Client: The target is the divalent-cation tolerance protein CutA from a Gemmatimonadota bacterium.

Target sequence: MPGTEVVTVFVTAPGKEPALALARQVVEESLAACGNVIPNVTSVFRWDEKVNVEEEVLLMLKTSAVKSPALIARVAELHTYEVPEVLSVPVEDGFGPYLDWVHECTSGEAPPAPSVEKFDGRQ

Starting nanobody: EVQLVESGGGLVQPGRSLTLSCAASGSITPKSTLGWYRQAPGKQRELVAAIKRSVTLYADSVKGRFTISRDNAKNSIYLQMNSLRPEDTALYYCARLGPTGQHADYWGQGTQVTVSS

Computed backbone of the complex, before any changes:
């Protein structure tokens, strides 16, 4: 069994705005607790018999292992690529109150509130 | 095989509107990403807009002015170009983007859009 039952889901996107839109949507839907948008990623890959180089953005989403399949499917649905990079990596260990917060954010069907409660890190 | 046929280009005055159409055939599904690229004289071909199902992506230079749409029943995409500017003058290509990334693997013949007084 995974130690924390939390995963990080990595997504590459064609730009900052589409990455941010993905993050907002999946956080609003309680499929992820949060996301980090990391600009200035240079992607190198083989396609069409050539090594290609593209400028992209990396999105790091944090969610529970239980929600990971739904998050992956939703990101792929919302992504403009036909076959987007959406990869889940288990979190082996972490700061307990943060891990608990991830589980809380993704545990239920609670709708997002207009006023988001502040994470304080004390649990 | 994929075939892509553009239409709707022409000469228009600045500030006016134009709609481009692209009929697609062959190995195209709703999950395929289709898009519009453009190439102005002396410039590299650039992505203008892309669509997969209803999910869209736009170049910054056209946001708010251009709208891409898709009709899966007709296997077609459209580019509504409003508030046209002289710098929008280019040869516009319909394309199918490769499965991942922003590269196209199939191209149409192109349709010319010229915006001038």
């Amino acid at each position: 069994m995974p130690g924390t039952e939390v995963v990080t889901v990595f997504v590459t996107a064609p730009g900052k705005e589409p990455a941010l839109a993905l993050a907002r949507q999946v956080v609003e839907e309680s499929l992820a607790a949060c996301g980090n948008v990391i600009p200035n990623v240079t992607s190198v890959f083989r396609w069409d018999e050539k090594v290609n180089v593209e400028e992209e953005v990396l999105l790091m989403l944090k969610t529970s292992a239980v929600k990971s399949p739904a998050l992956i499917a939703r990101v792929a649905e919302l992504h403009t690529y036909e076959v987007p990079e959406v990869l889940s990596v288990p979190v082996e260990d972490g700061f307990g109150p943060y891990l608990d917060w991830v589980h809380e954010c993704t545990s239920g069907e609670a709708p997002p509130a207009p006023s988001v409660e502040k994470f304080d890190g004390r649990q | 095989e994929v075939q892509l046929v553009e239409s709707g280009g022409g000469l228009v005055q600045p500030g006016r509107s134009l709609t481009l159409s692209c009929a697609a055939s062959g190995s195209i599904t709703p999950k395929s990403t289709l898009g519009w690229y453009r190439q102005a004289p002396g410039k590299q071909r650039e992505l203008v807009a892309a669509i997969k199902r209803s999910v869209t992506l736009y170049a910054d230079s056209v946001k708010g002015r251009f709208t891409i749409s898709r009709d899966n029943a007709k296997n077609s995409i459209y580019l509504q170009m409003n508030s046209l500017r002289p710098e929008d003058t280019a040869l516009y290509y319909c394309a199918r983007l490769g499965p991942t990334g922003q590269h196209a693997d199939y191209w149409g013949q192109g349709t010319q859009v010229t915006v001038s007084s």

Consultant: All structures and binding changes here are computed predictions, not measurements.

Client: What does Ser32→Gly + Gly101→Asp do to the nanobody? Ser32 grazes target Glu82, and Gly101 grazes target Glu54 and Tyr81.

Consultant: Predicted binding is greatly reduced, so the starting design remains our reference. No reliable binding arrangement emerges, though Asp101 might be repelled by target Glu54.

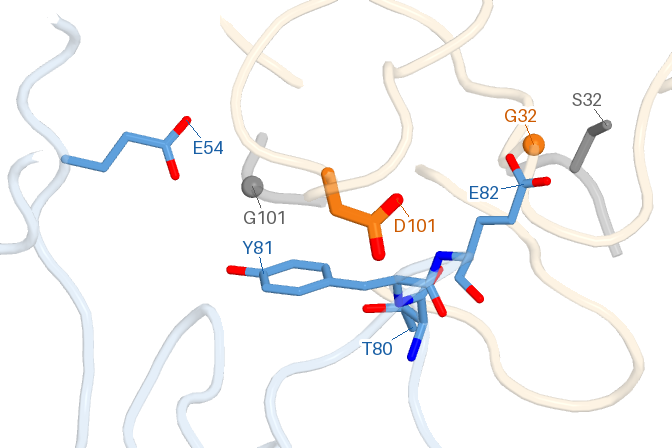
Ser32→Gly + Gly101→Asp is overlaid on the reference near target Glu54 and Glu82, with old side chains gray, new ones orange and target residues blue. Throughout, dashed lines are the polar contacts of just the one model drawn; the description keeps to bonds found in a majority of the models.

Client: And Lys52→Val + Pro99→Thr? Lys52 hydrogen-bonds to the target backbone at Ala76, His79 and Tyr81, while Pro99 pairs backbones with target Glu82 and Val83.

Consultant: This is predicted to impair binding severely. The variant cannot be placed with confidence, but valine cannot make lysine's side-chain hydrogen bonds, a plausible cost.

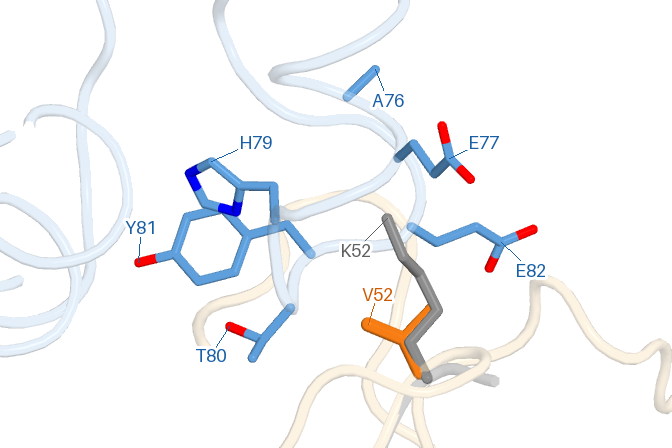
Lys52→Val is overlaid on the reference beside target Ala76, His79 and Tyr81.

Client: What about Thr100→Arg + Gln102→Leu in CDR3? Thr100 hydrogen-bonds to target Val83's backbone, and Gln102 rests against target Pro14 and Tyr81.

Consultant: Predicted binding is improved, and this becomes the reference. Arg100 forms salt bridges with target Glu56 and Glu85, hydrogen-bonds to target Thr12 and Ser43, and lies against target Phe45 and Tyr81. Leu102 stays on target Pro14. A long, positive side chain probably suits this acidic and aromatic patch, although either substitution could contribute.

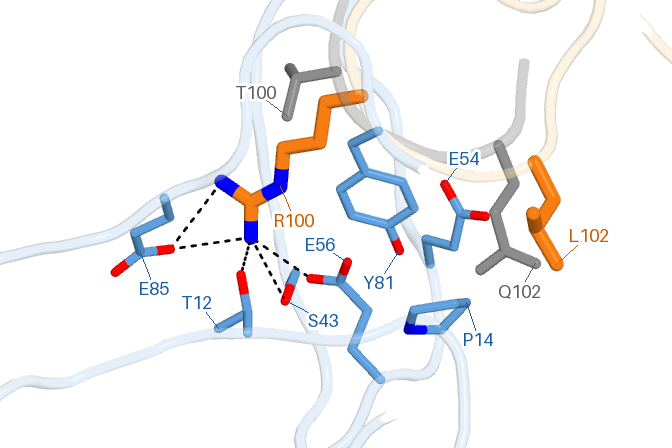
Thr100→Arg + Gln102→Leu appears with target Pro14, Glu56 and Glu85.

Client: How does Arg100→Ile + His103→Ser fare? Arg100 holds those salt bridges, and His103 contacts target Asn52 and Glu54.

Consultant: Predicted binding is sharply reduced. Ile100 keeps only target Phe45, while Ser103 hydrogen-bonds to target Glu54. Losing both the charge pairing and histidine's packing may be responsible.

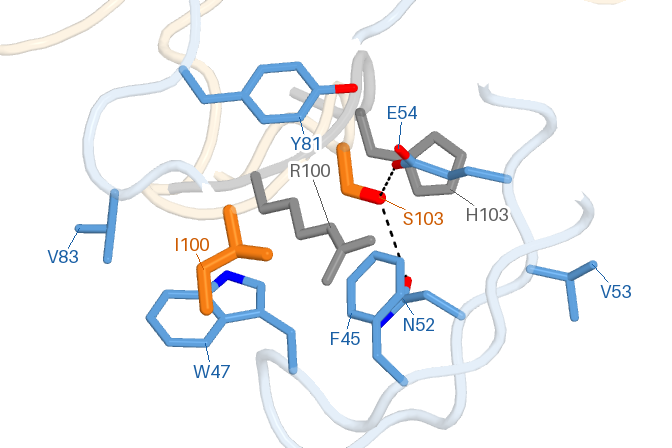
Arg100→Ile + His103→Ser is shown with target Phe45, Asn52 and Glu54.

Client: And Gly98→Trp + Gly101→Ser? Gly98 only brushes target Trp47, and Gly101 target Glu54 and Tyr81.

Consultant: The pair is predicted to improve binding and is carried forward. Trp98 lies against target Phe45 and Trp47, while Ser101 skims target Tyr81. Covering the aromatic surface plausibly helps, even though binder Arg100 loses its hydrogen bonds to target Thr12 and Ser43.

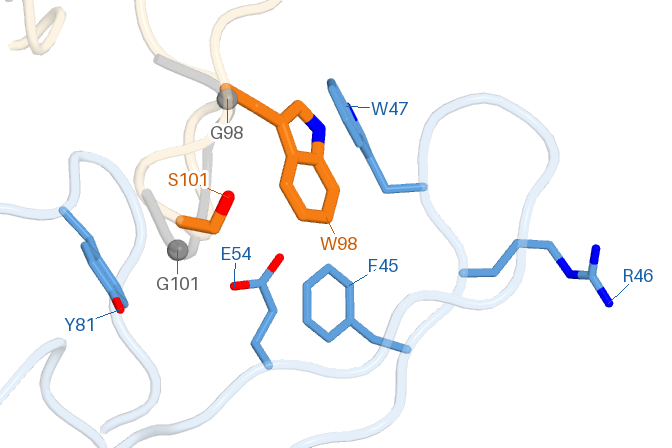
Gly98→Trp + Gly101→Ser appears beside target Phe45, Trp47 and Tyr81.

Client: What of Val55→Ala + His103→Ser? Val55 touches target Leu78, and His103 now meets target Phe45, Trp47 and Glu54.

Consultant: Predicted binding is reduced. Ala55 still reaches target Leu78, and Ser103 hydrogen-bonds to target Glu54, but histidine's ring contacts are gone, which may explain the decline.

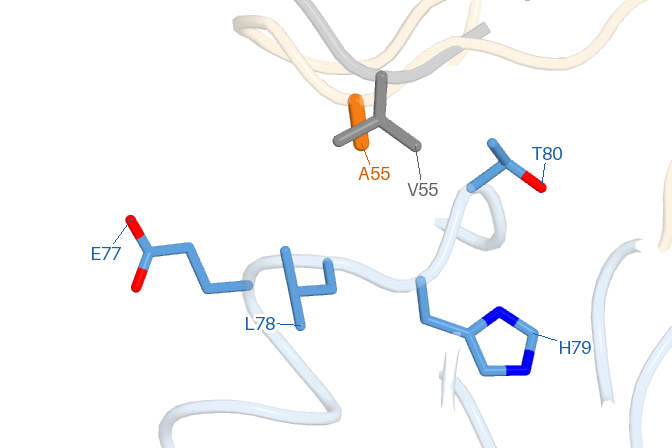
Val55→Ala is shown near target Leu78 and Thr80.

Client: And Leu57→Gln + His103→Tyr? Leu57 sits against target Pro14, Pro18 and Thr80, and His103 has the contacts just described.

Consultant: Here predicted binding is greatly reduced. Both new residues make only glancing contact, and position 103 loses its hydrogen bond to target Glu54. Glutamine is probably too polar for the proline surface, and tyrosine may not fit histidine's space.

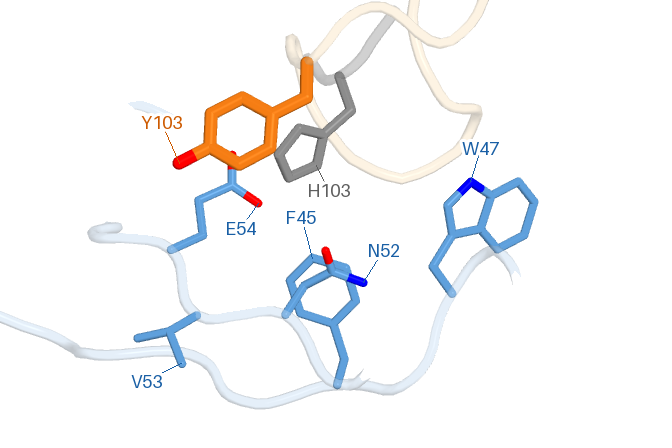
His103→Tyr appears among target Phe45, Trp47 and Glu54.

Client: What happens with Pro99→Lys + Arg100→Ser? Both old residues touch target Val83, and Pro99 has its backbone pairing.

Consultant: Predicted binding is essentially unchanged, so the reference stays. Lys99 preserves the pairing, and Ser100 hydrogen-bonds to target Val83's backbone, perhaps compensating for arginine. In this combination, neither proline nor arginine appears indispensable.

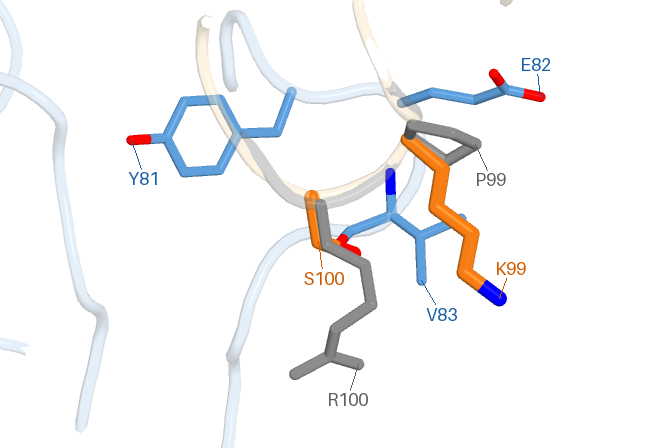
Pro99→Lys + Arg100→Ser is drawn with target Glu82 and Val83.

Client: And Pro99→Tyr + Asp105→Phe? Pro99 lies along target Glu82 and Val83, while Asp105 grazes target Trp47.

Consultant: These are predicted to impair binding strongly. Tyr99 keeps the backbone pairing and Phe105 settles against target Trp47, but binder Arg100 loses target Val83 and binder His103 loses target Phe45. The added bulk may displace its neighbors.

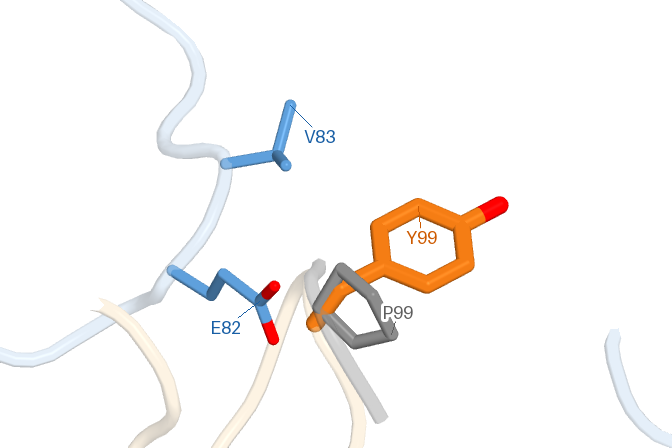
Pro99→Tyr is shown beside target Glu82 and Val83.

Client: How about Lys31→Asn + Trp98→Met? Lys31 brushes target Glu82, and Trp98 covers target Phe45 and Trp47.

Consultant: Predicted binding is improved, making this the reference. Asn31 remains peripheral, and Met98 keeps target Trp47. Some neighboring contacts lapse, but binder Val55, Pro99 and Arg100 gain packing with target Thr80, Trp47 and Phe45, respectively. Flexible methionine may let the loop settle better, though its effect is not isolated.

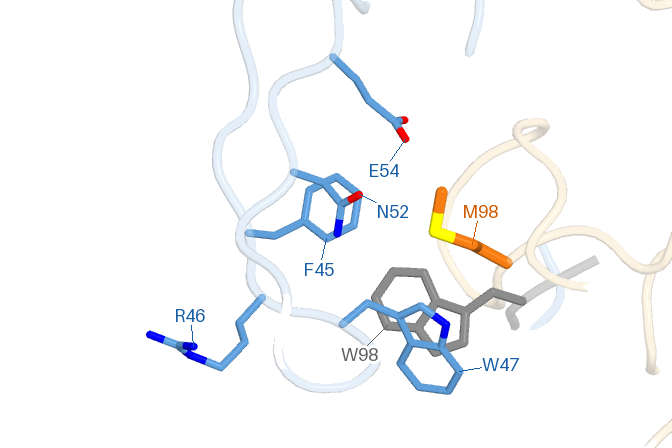
Trp98→Met appears with target Phe45 and Trp47.

Client: And Pro99→Val + Ala104→Gln? Pro99 now touches target Trp47, Glu82 and Val83, while Ala104 has no lasting contact.

Consultant: Predicted binding is much reduced. Val99 retains proline's contacts, and Gln104 gains none. Binder Ser101 loses a hydrogen bond it makes to target Glu54 in the reference, which seems only a partial explanation.

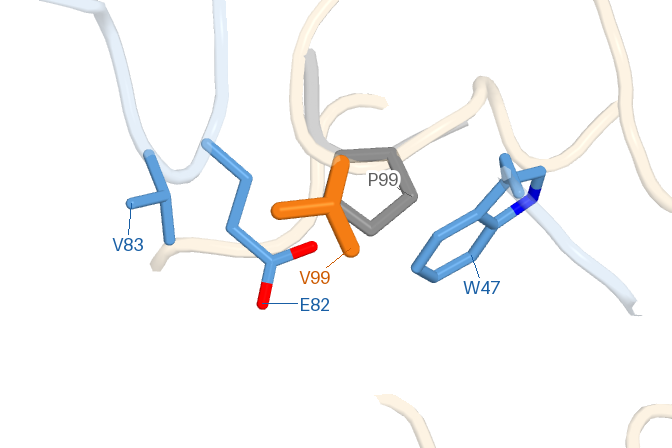
Pro99→Val is drawn against target Trp47, Glu82 and Val83.

Client: What about Asn31→Ser + Met98→Gly? Asn31 skims target Glu82, and Met98 rests on target Trp47.

Consultant: This variant is predicted to impair binding. Ser31 stays peripheral, and Gly98 trades packing for a backbone hydrogen bond to target Trp47. Binder Ser101 and Asp105 lose hydrogen bonds to target Glu54 and Trp47, suggesting that methionine also supports the surrounding loop.

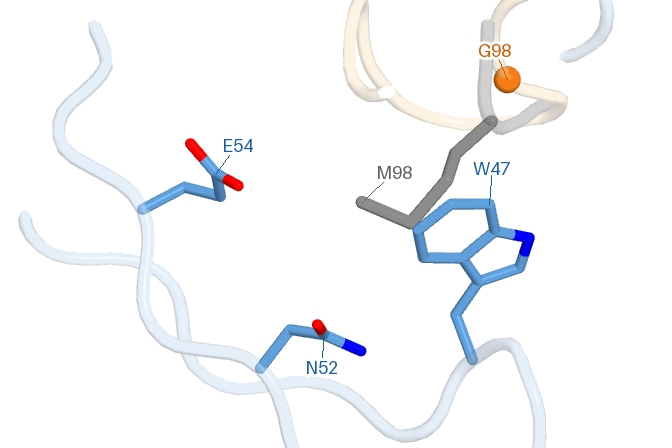
Met98→Gly is shown near target Trp47 and Glu54.

Client: And Met98→Gly + Pro99→Val, where both old residues touch target Trp47?

Consultant: Predicted binding is reduced. Val99 keeps proline's contacts, but Gly98 has no stable partner, and binder Ser101 again loses target Glu54. The missing methionine packing probably contributes.

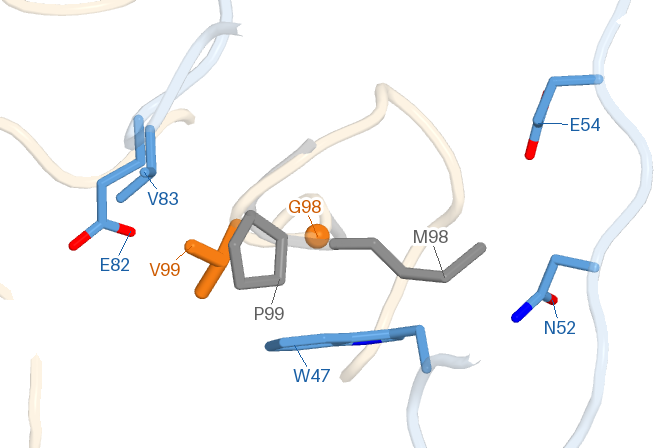
Met98→Gly + Pro99→Val appears with target Trp47, Glu82 and Val83.

Client: What does Ser32→Tyr + Ser101→Pro do? Ser32 brushes target Glu82, and Ser101 hydrogen-bonds to target Glu54.

Consultant: It is predicted to impair binding severely, leaving no dependable model of the complex. Proline removes the hydroxyl and may distort the loop, while tyrosine could crowd the interface.

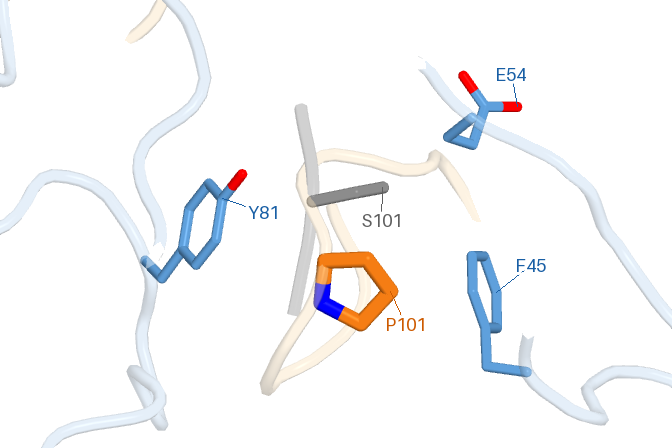
Ser101→Pro is overlaid on the reference near target Phe45, Glu54 and Tyr81.

Client: And Pro30→Ser + Pro99→Val? Pro30 has no persistent contact, while Pro99 meets target Trp47, Glu82 and Val83.

Consultant: Predicted binding is sharply reduced. The contacts stay the same and do not explain it. Removing two prolines might loosen the loops.

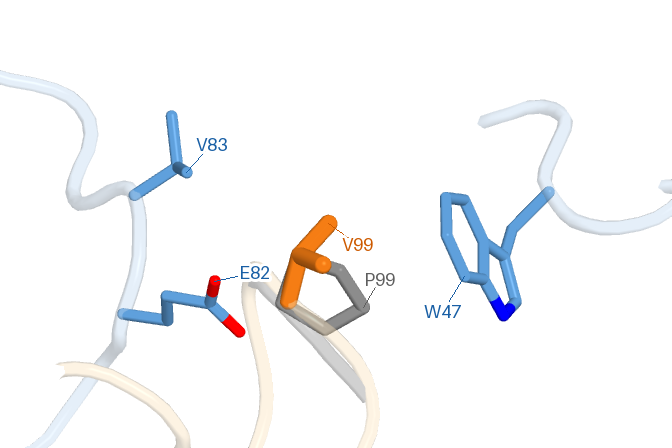
Pro99→Val is shown with target Trp47, Glu82 and Val83.

Client: What about Leu97→Asn + Pro99→Val? Pro99 has those same partners, and Leu97 has no regular one.

Consultant: Predicted binding is reduced, again without a telling contact change. Every variant containing Val99 loses ground, which casts suspicion on valine, although it never appears alone.

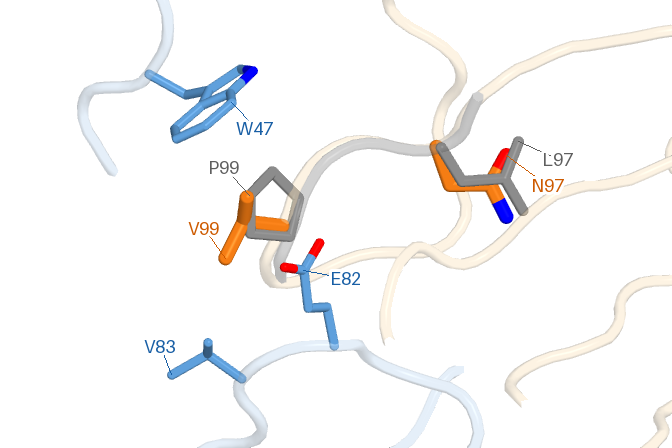
Leu97→Asn + Pro99→Val is drawn with target Trp47, Glu82 and Val83.

Client: And Val55→Ile + Ser101→Asp? Val55 touches target Leu78 and Thr80, and Ser101 hydrogen-bonds to target Glu54.

Consultant: The pair is predicted to impair binding. Ile55 exchanges target Thr80 for target Val116 and Phe119. Asp101 meets target Phe45 but sits near negative target Glu54, and binder Arg100 loses its salt bridge to target Glu56. Charge repulsion is a likely contributor.

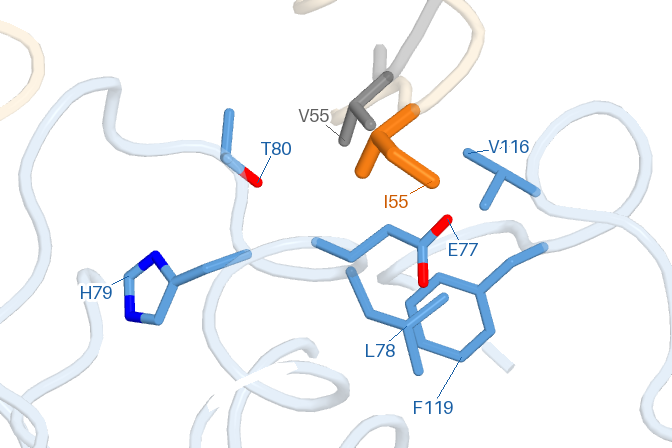
Val55→Ile appears among target Leu78, Thr80, Val116 and Phe119.

Client: Which design is best overall?

Consultant: The one carrying Lys31→Asn + Gly98→Met + Thr100→Arg + Gly101→Ser + Gln102→Leu. Its predicted binding is greatly improved over the start, with moderate confidence in the modelled interface.

Final sequence: EVQLVESGGGLVQPGRSLTLSCAASGSITPNSTLGWYRQAPGKQRELVAAIKRSVTLYADSVKGRFTISRDNAKNSIYLQMNSLRPEDTALYYCARLMPRSLHADYWGQGTQVTVSS

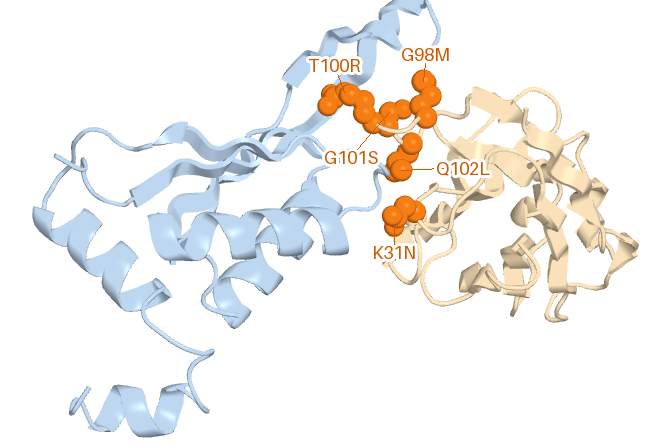
The final complex shows the target in pale blue and the binder in pale orange, with substituted side chains as orange spheres.

Client: So what does this target want from a binder?

Consultant: The predictions favor hydrogen bonds to the target backbone between Ala76 and Val83, supplied by binder Thr33, Lys52 and the backbone of Pro99. They also favor nonpolar side chains at binder positions 55, 57 and 102, covering target Leu78, Pro18 and Pro14, respectively.

In CDR3, they favor a hydrophobic residue such as Met98 on target Trp47, and the hydrogen-bonding Ser101 and His103 beside target Glu54. Binder Arg100 suits target Glu56 and Glu85, although serine is tolerated there alongside Lys99.

They disfavor aspartate at binder position 101, valine at 99, glycine at 98 and the replacements tried for Lys52, Leu57 and His103. Because the substitutions all come in pairs, each single-position preference remains an inference.